# Designing a nanobody against a putative Se/S carrier protein-like domain

The target is a putative Se/S carrier protein-like domain-containing protein from Bacillota.

Target sequence: MTYIATFFSHFGAIRYKKLCEQAGYAAKTMPVPRTLSSSCGTCVRCEGGYVAPTGVCAQEVDRIAEVRDGGYVFIYASEEA

Starting nanobody, numbered sequentially along the chain: QVQLVESGGGSVQAGGSLRLSCVASGDTVSSYTIGWFRQAPGKEREGVAALLPKFRFSYYADSVKGRFTVSLDNAKNTVYLQMNSLKPEDTALYYCAAEDVFRVGPLTPSRFDYWGQGTQVTVSA

Predicted complex (target, then binder):
Amino acid sequence: MTYIATFFSHFGAIRYKKLCEQAGYAAKTMPVPRTLSSSCGTCVRCEGGYVAPTGVCAQEVDRIAEVRDGGYVFIYASEEA
Amino acid sequence: QVQLVESGGGSVQAGGSLRLSCVASGDTVSSYTIGWFRQAPGKEREGVAALLPKFRFSYYADSVKGRFTVSLDNAKNTVYLQMNSLKPEDTALYYCAAEDVFRVGPLTPSRFDYWGQGTQVTVSA
């Protein structure tokens, strides 16, 4: 299972990548795919499972999508407008 | 379960603007992905734009990107398609449609379970 997380700032990407690694998943930063545009141009790709944002990460994560054939399925969005 | 009714179509000269409305009833429109589709005479129905309200996300076909904008009015349970810089090629019957999955990908009609009856947009040269 592959997930893409987008953020309000690059600092969120650093924090969330660490959270994914602490959960035992392979995670890397990369440019946000064009189709998922966000405030921050950096996303985190997490391989292995979904990591729910908690604590300060919940304030920084904008959206999380599961990578599916033919696109993405959103599974999380921050409450921030 | 959700019913959709489009309105706001009409005739306009090239370069003009129109705003289409998609009024939902029977359910809350923000619980769905709302797609806008269009069908010109002799052509297949094609996806134009999508709004995913729960995830604060929208996307567009390349042919309309930068000219069309989708938006939501929760109080009126209504989705809008603002169409600017209209071209004769935009002439079509326009539909709104709904599905209960929030996906980003090709806007194929088969994704969507609920459909309005359509509203005609005619753009003259």

All structures and binding outcomes here are computed predictions, not measurements.

## 1. Position 102

Q: What happens with histidine in place of Phe102, in the binder's CDR3 loop?

A: The design is predicted to bind more tightly and becomes the current lead. Both residues form a backbone-to-backbone hydrogen bond with Phe74, in a target strand. Histidine offers a smaller, more polar ring, but the unchanged contact does not explain the gain.

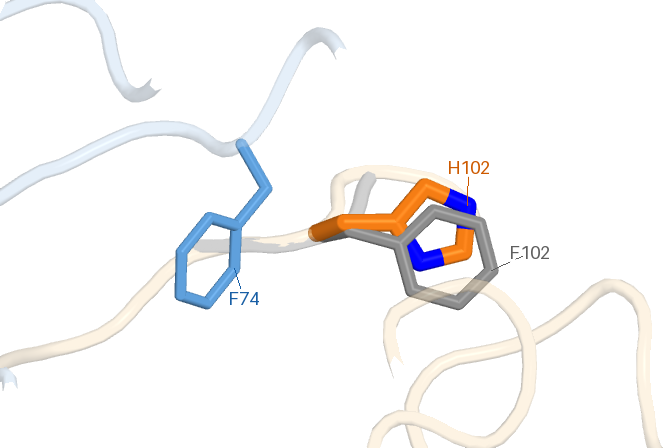
Histidine in place of Phe102 beside target Phe74, with the old side chain gray, the new one orange and target residues blue. Throughout, dashed lines are the polar contacts of just the one model drawn; a bond that most other predictions lack is treated as absent in the text.

## 2. Positions 52, 55 and 106

Q: How does the current lead respond to isoleucine in place of Leu52 and lysine in place of Phe55, both in CDR2, plus glycine in place of Pro106 in CDR3?

A: It becomes far less likely to bind, by the model, which finds no reliable placement for it. In the current lead, Leu52 rests on target Phe74, Phe55 covers target Phe74 through Ala77, and Pro106 only grazes target Gly70. Charged lysine may suit that largely nonpolar stretch poorly, though no single replacement can be blamed.

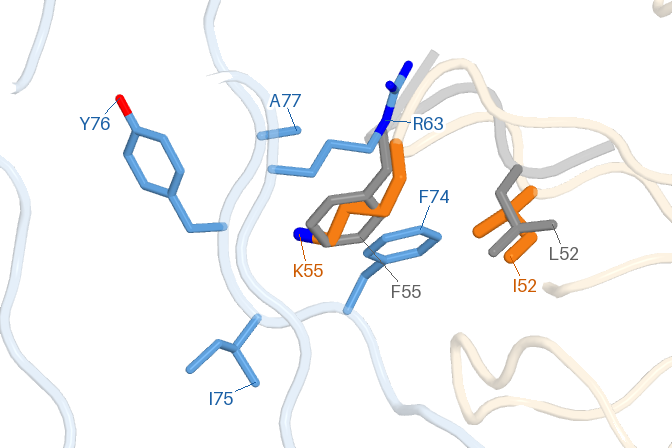
Lysine in place of Phe55 and isoleucine in place of Leu52, with target Arg63 and Phe74 through Ala77.

## 3. Position 56

Q: What does serine in place of Arg56 do in CDR2?

A: This replacement is predicted to be very harmful. Serine keeps the backbone hydrogen bond to target Arg63 but loses the salt bridge to target Asp62. That bridge appears to be worth more than any relief from removing a positive charge near Arg63.

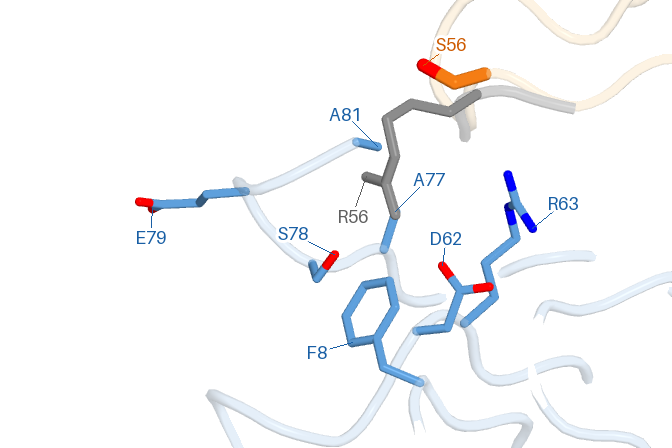
Serine in place of Arg56, with target residues including Asp62, Arg63 and Ser78.

## 4. Positions 52, 55 and 104

Q: What follows from tyrosine in place of Leu52, asparagine in place of Phe55 and, in CDR3, isoleucine in place of Val104?

A: The calculation strongly disfavors the combination and yields no trustworthy complex. All three original residues touch target Phe74. Val104 also lies against target Thr35 and Leu36, and its backbone hydrogen-bonds to that of target Tyr72. Crowding at 52 or 104, or lost aromatic surface at 55, could be responsible.

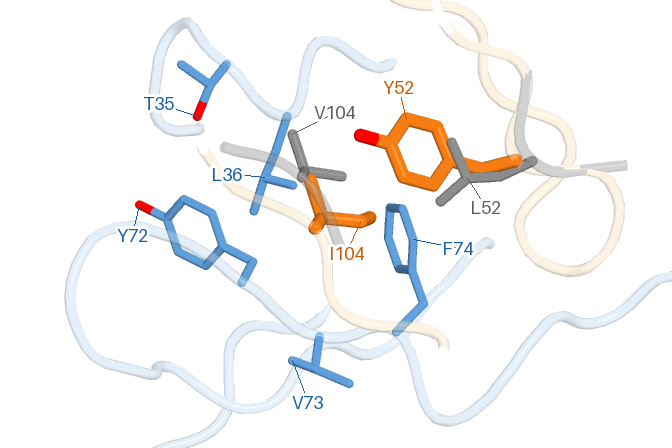
Isoleucine in place of Val104 and tyrosine in place of Leu52, laid onto the earlier design's pose, with target Thr35, Leu36 and Tyr72 through Phe74.

## 5. Position 57

Q: How does arginine in place of Phe57, in CDR2, fare?

A: The design is predicted to bind much more weakly. Phe57 nestles against target Leu36, Arg63 and Phe74. Arginine keeps the Phe74 contact and hydrogen-bonds to the backbone of target Leu36 and Ser37, while binder Val104 gains contact with target Tyr72. These gains apparently cannot offset reduced packing and a positive charge beside Arg63.

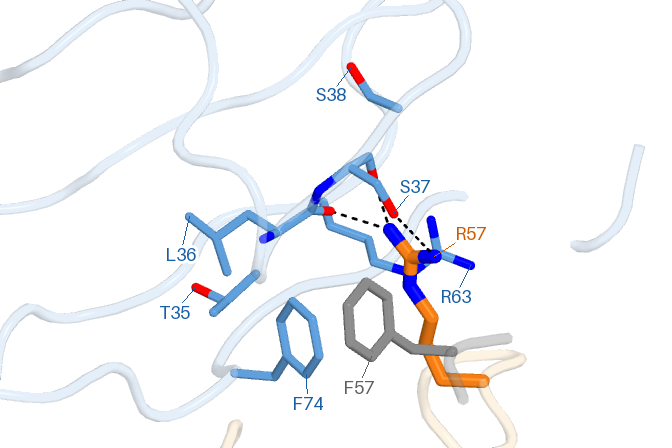
Arginine in place of Phe57, with target Leu36, Ser37, Arg63 and Phe74.

## 6. Position 55

Q: What is the effect of tryptophan in place of Phe55?

A: Binding becomes far less likely, by the model. Tryptophan retains the packing on target Phe74 through Ala77 and the backbone hydrogen bond to target Arg63. Elsewhere, binder Val101 leaves target Val73, and the binder's own Asp62 gains a salt bridge to target Arg34. The larger ring may shift the fit, but the contacts do not clearly explain so large a loss.

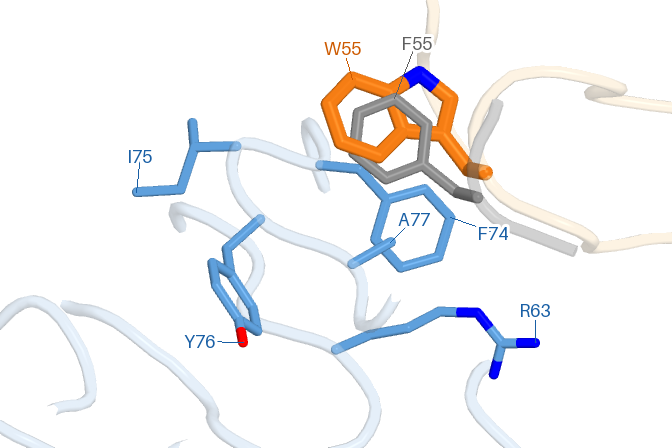
Tryptophan in place of Phe55, with target Arg63 and Phe74 through Ala77.

## 7. Position 102

Q: What comes of methionine in place of His102?

A: It is strongly disfavored by the calculation. The backbone hydrogen bond with target Phe74 persists, and binder Arg103 gains contact with target Val73. Nothing in these contacts accounts for the drop.

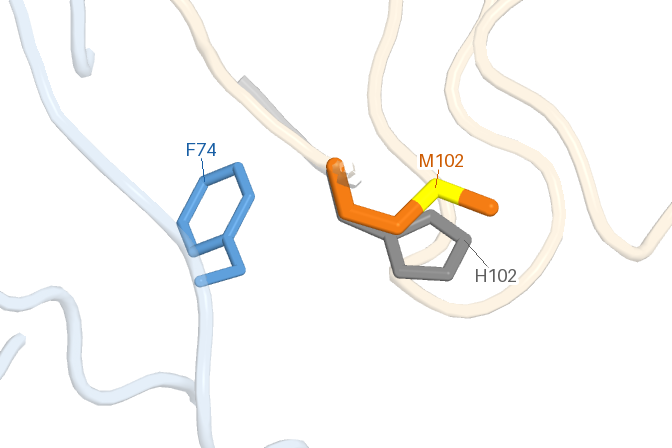
Methionine in place of His102, beside target Phe74.

## 8. Positions 55, 57 and 104

Q: How about tryptophan in place of Phe55, histidine in place of Phe57 and phenylalanine in place of Val104?

A: Together they are predicted to be very harmful, and the binder's position becomes uncertain. All three sites border target Phe74, so added bulk at 55 and 104 and added polarity at 57 may disrupt a shared surface. Trp55 is already costly alone, leaving the others' effects unknown.

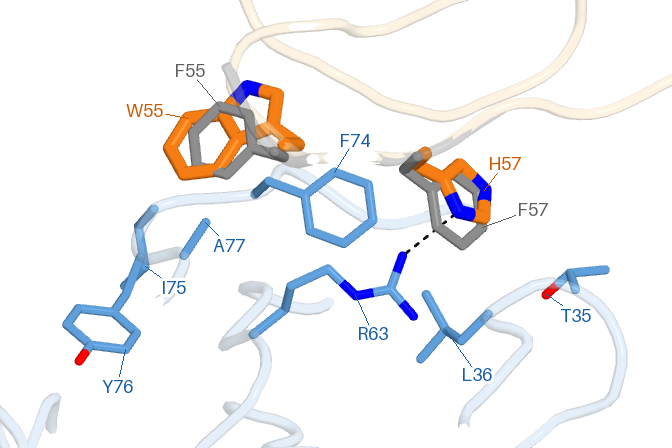
Tryptophan in place of Phe55 and histidine in place of Phe57, with target Leu36, Arg63 and Phe74 through Ala77.

## 9. Positions 55, 57 and 104

Q: And tryptophan in place of both Phe55 and Phe57, with proline in place of Val104?

A: The model predicts much weaker binding. Trp55 loses the backbone hydrogen bond to target Arg63, Trp57 touches only target Phe74, and binder Val101 separates from target Val73. Proline packs against the target but loses the backbone hydrogen bond with Tyr72, plausibly because it has no amide hydrogen. These losses cannot be apportioned among the replacements.

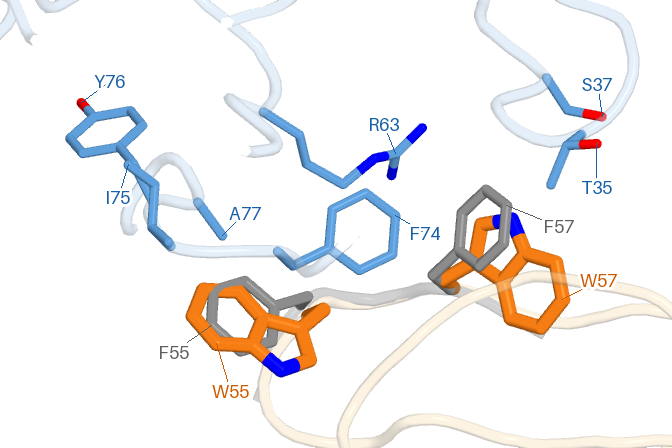
Tryptophan in place of Phe55 and Phe57, with target Thr35, Arg63 and Phe74 through Ala77.

## 10. Position 104

Q: What does aspartate in place of Val104 bring?

A: The design is far less likely to bind, by the model. Aspartate keeps the backbone pairing with target Tyr72 and adds hydrogen bonds to that residue's backbone and to target Thr35, but no longer packs on target Leu36 or Phe74. Binder Phe57 and Val101 lose contacts too, although Arg103 reaches target Val73. Polar bonds seem a poor trade for nonpolar packing here.

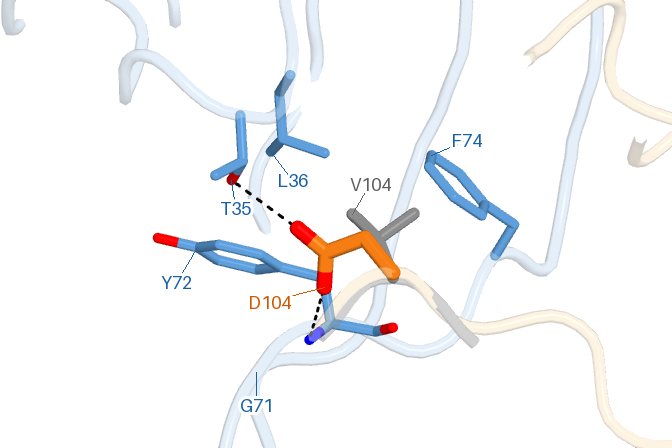
Aspartate in place of Val104, with target Thr35, Leu36, Tyr72 and Phe74.

## 11. Positions 55, 57 and 102

Q: What results from tyrosine in place of both Phe55 and Phe57, with leucine in place of His102?

A: The calculation strongly disfavors this design and cannot place it with confidence. Each tyrosine adds a hydroxyl to a ring that packs on target Phe74, and burying hydroxyls without partners can be costly. Leu102 could equally be responsible.

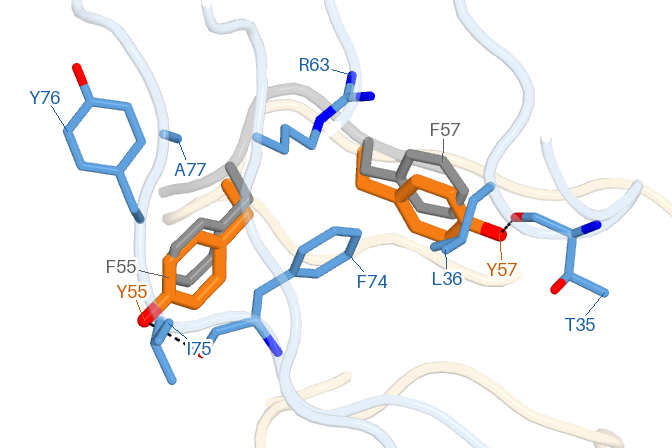
Tyrosine in place of Phe55 and Phe57, with target Leu36, Arg63 and Phe74 through Ala77.

## 12. Position 57

Q: How does the design do with valine in place of Phe57?

A: It is predicted to bind far more weakly. Valine still touches target Phe74 but no longer reaches target Leu36 or Arg63, and a new contact between binder Arg103 and target Val73 does not compensate. Being nonpolar seems insufficient without enough reach.

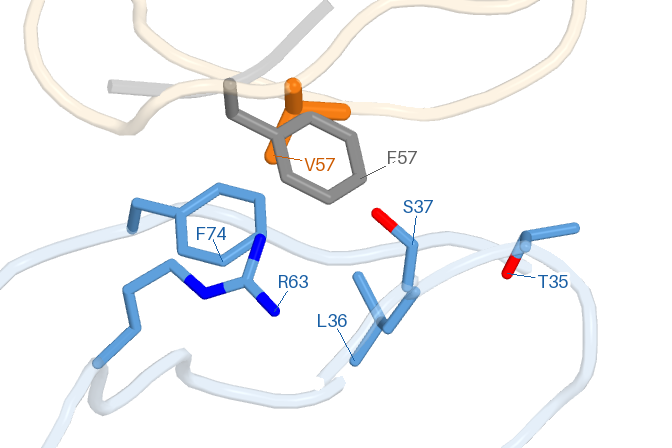
Valine in place of Phe57, with target Leu36, Arg63 and Phe74.

## 13. Position 57

Q: What about tryptophan in place of Phe57, on its own?

A: The replacement is predicted to be helpful, and this design becomes the current lead. Tryptophan keeps the contacts with target Leu36, Arg63 and Phe74 and extends to target Thr35, while binder Val104 gains packing on target Tyr72. The broader ring probably fills the space between the target's loop and strands better. In design 9, its companion replacements apparently masked this benefit.

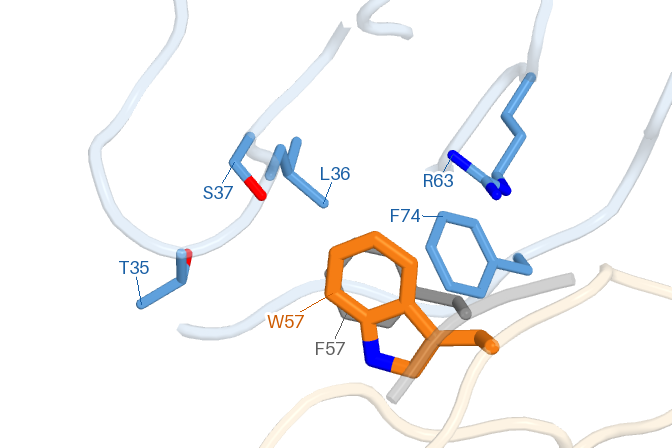
Tryptophan in place of Phe57, with target Thr35, Leu36, Arg63 and Phe74.

## 14. Position 54

Q: What happens with arginine in place of Lys54, in CDR2?

A: It is predicted to be harmless but no real help, so the current lead keeps lysine. Both side chains are positive and only brush target Ala77, which fits the lack of change.

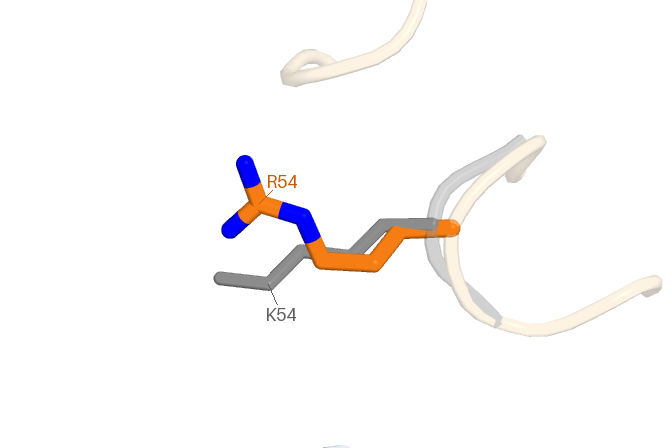
Arginine in place of Lys54, with no target residue close enough to draw.

## 15. Position 56

Q: How does phenylalanine in place of Arg56 fare?

A: Predicted binding is much weaker. In the current lead, Arg56 forms a salt bridge with target Asp62, hydrogen-bonds to target Ser78 and lies against target Glu80. Phenylalanine gives these up, keeping the backbone hydrogen bond to target Arg63 and touching target Ala81. Binder Val104 also loses target Tyr72. With serine and phenylalanine both disfavored, this acidic patch appears to need charge and hydrogen bonding.

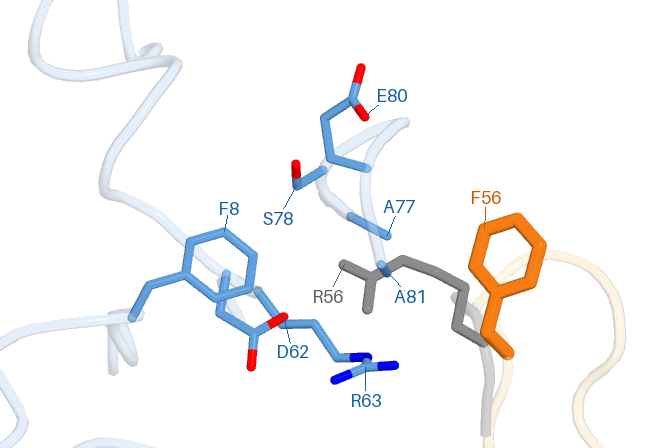
Phenylalanine in place of Arg56, with target Asp62, Arg63, Ser78, Glu80 and Ala81.

## 16. Positions 30, 31 and 54

Q: What follows from tyrosine in place of Ser30 and asparagine in place of Ser31, both in CDR1, plus arginine in place of Lys54?

A: The calculation favors this design, which becomes the current lead with all three replacements. Neither CDR1 position touches the target consistently, before or after, and position 54 still only skims target Ala77, so contacts do not explain the gain. Arg54 alone makes little difference, suggesting a role for CDR1 or for the combination.

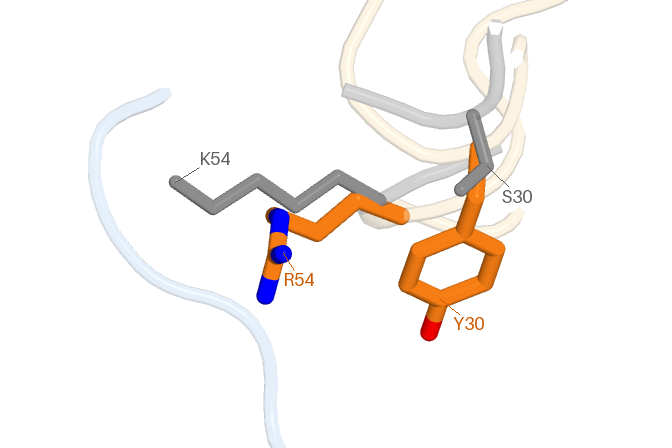
Arginine in place of Lys54 and tyrosine in place of Ser30, with no target residue close enough to draw.

## 17. Position 57

Q: What does phenylalanine in place of Trp57 do in this new setting?

A: The design is less likely to bind, by the model, so tryptophan stays. The smaller ring holds target Leu36 and Phe74 but loses target Thr35 and Arg63, and binder Val104 loses its packing on target Leu36 and Tyr72. This supports the inference that Trp57 fills the site better and steadies CDR3.

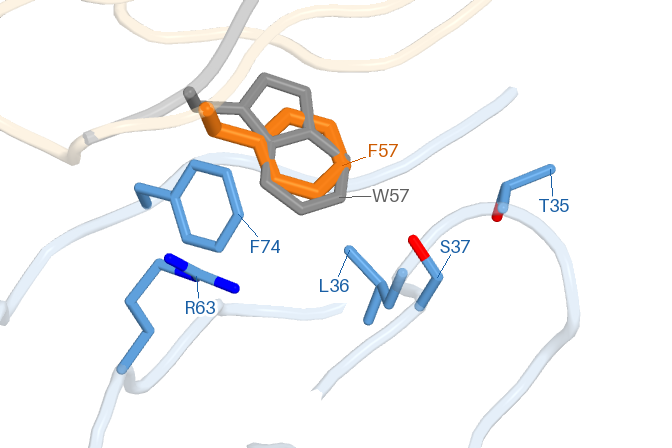
Phenylalanine in place of Trp57, with target Thr35, Leu36, Arg63 and Phe74.

## 18. Position 55

Q: What is the result of leucine in place of Phe55?

A: The replacement is predicted to be very harmful, leaving no dependable binding arrangement. Leucine is nonpolar but lacks the flat ring that lies along target Phe74 through Ala77. Since the larger tryptophan is also disfavored, this site probably selects for phenylalanine's particular size and shape.

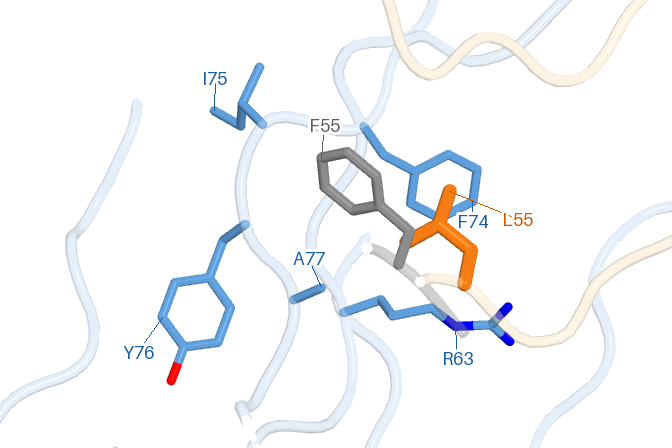
Leucine in place of Phe55, with target Arg63 and Phe74 through Ala77.

## What the target wants from a binder

Design 16 is the best overall, carrying Tyr30, Asn31, Arg54, Trp57 and His102. Its interface is modelled with confidence, and it is far more likely to bind, by the model, than the starting nanobody.

Final sequence: QVQLVESGGGSVQAGGSLRLSCVASGDTVYNYTIGWFRQAPGKEREGVAALLPRFRWSYYADSVKGRFTVSLDNAKNTVYLQMNSLKPEDTALYYCAAEDVHRVGPLTPSRFDYWGQGTQVTVSA

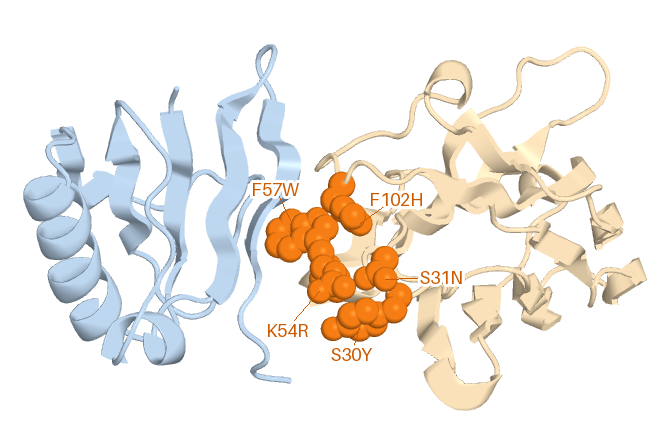
The whole final complex, with the target pale blue, the binder pale orange and side chains that differ from the start as orange spheres.

The predictions favor nonpolar packing around target Phe74, supplied by binder Leu52, Phe55, Trp57 and Val104. Position 55 prefers phenylalanine along the target strand, while 57 prefers tryptophan's broad ring, reaching target Thr35, Leu36 and Arg63. Position 56 favors arginine, which pairs with target Asp62 and hydrogen-bonds to Ser78.

In CDR3, the favored designs keep the backbone hydrogen bonds from His102 to target Phe74 and from Val104 to target Tyr72, with Val101 resting on target Val73. Histidine is the best residue tried at 102, though the contacts do not show why. The gain from positions 30, 31 and 54 together is also unexplained.

The predictions argue against tryptophan or leucine at 55, removing the charge at 56, a small or positive residue at 57, methionine at 102 and aspartate at 104. Extra hydrogen bonds do not rescue the designs that give up packing to make them.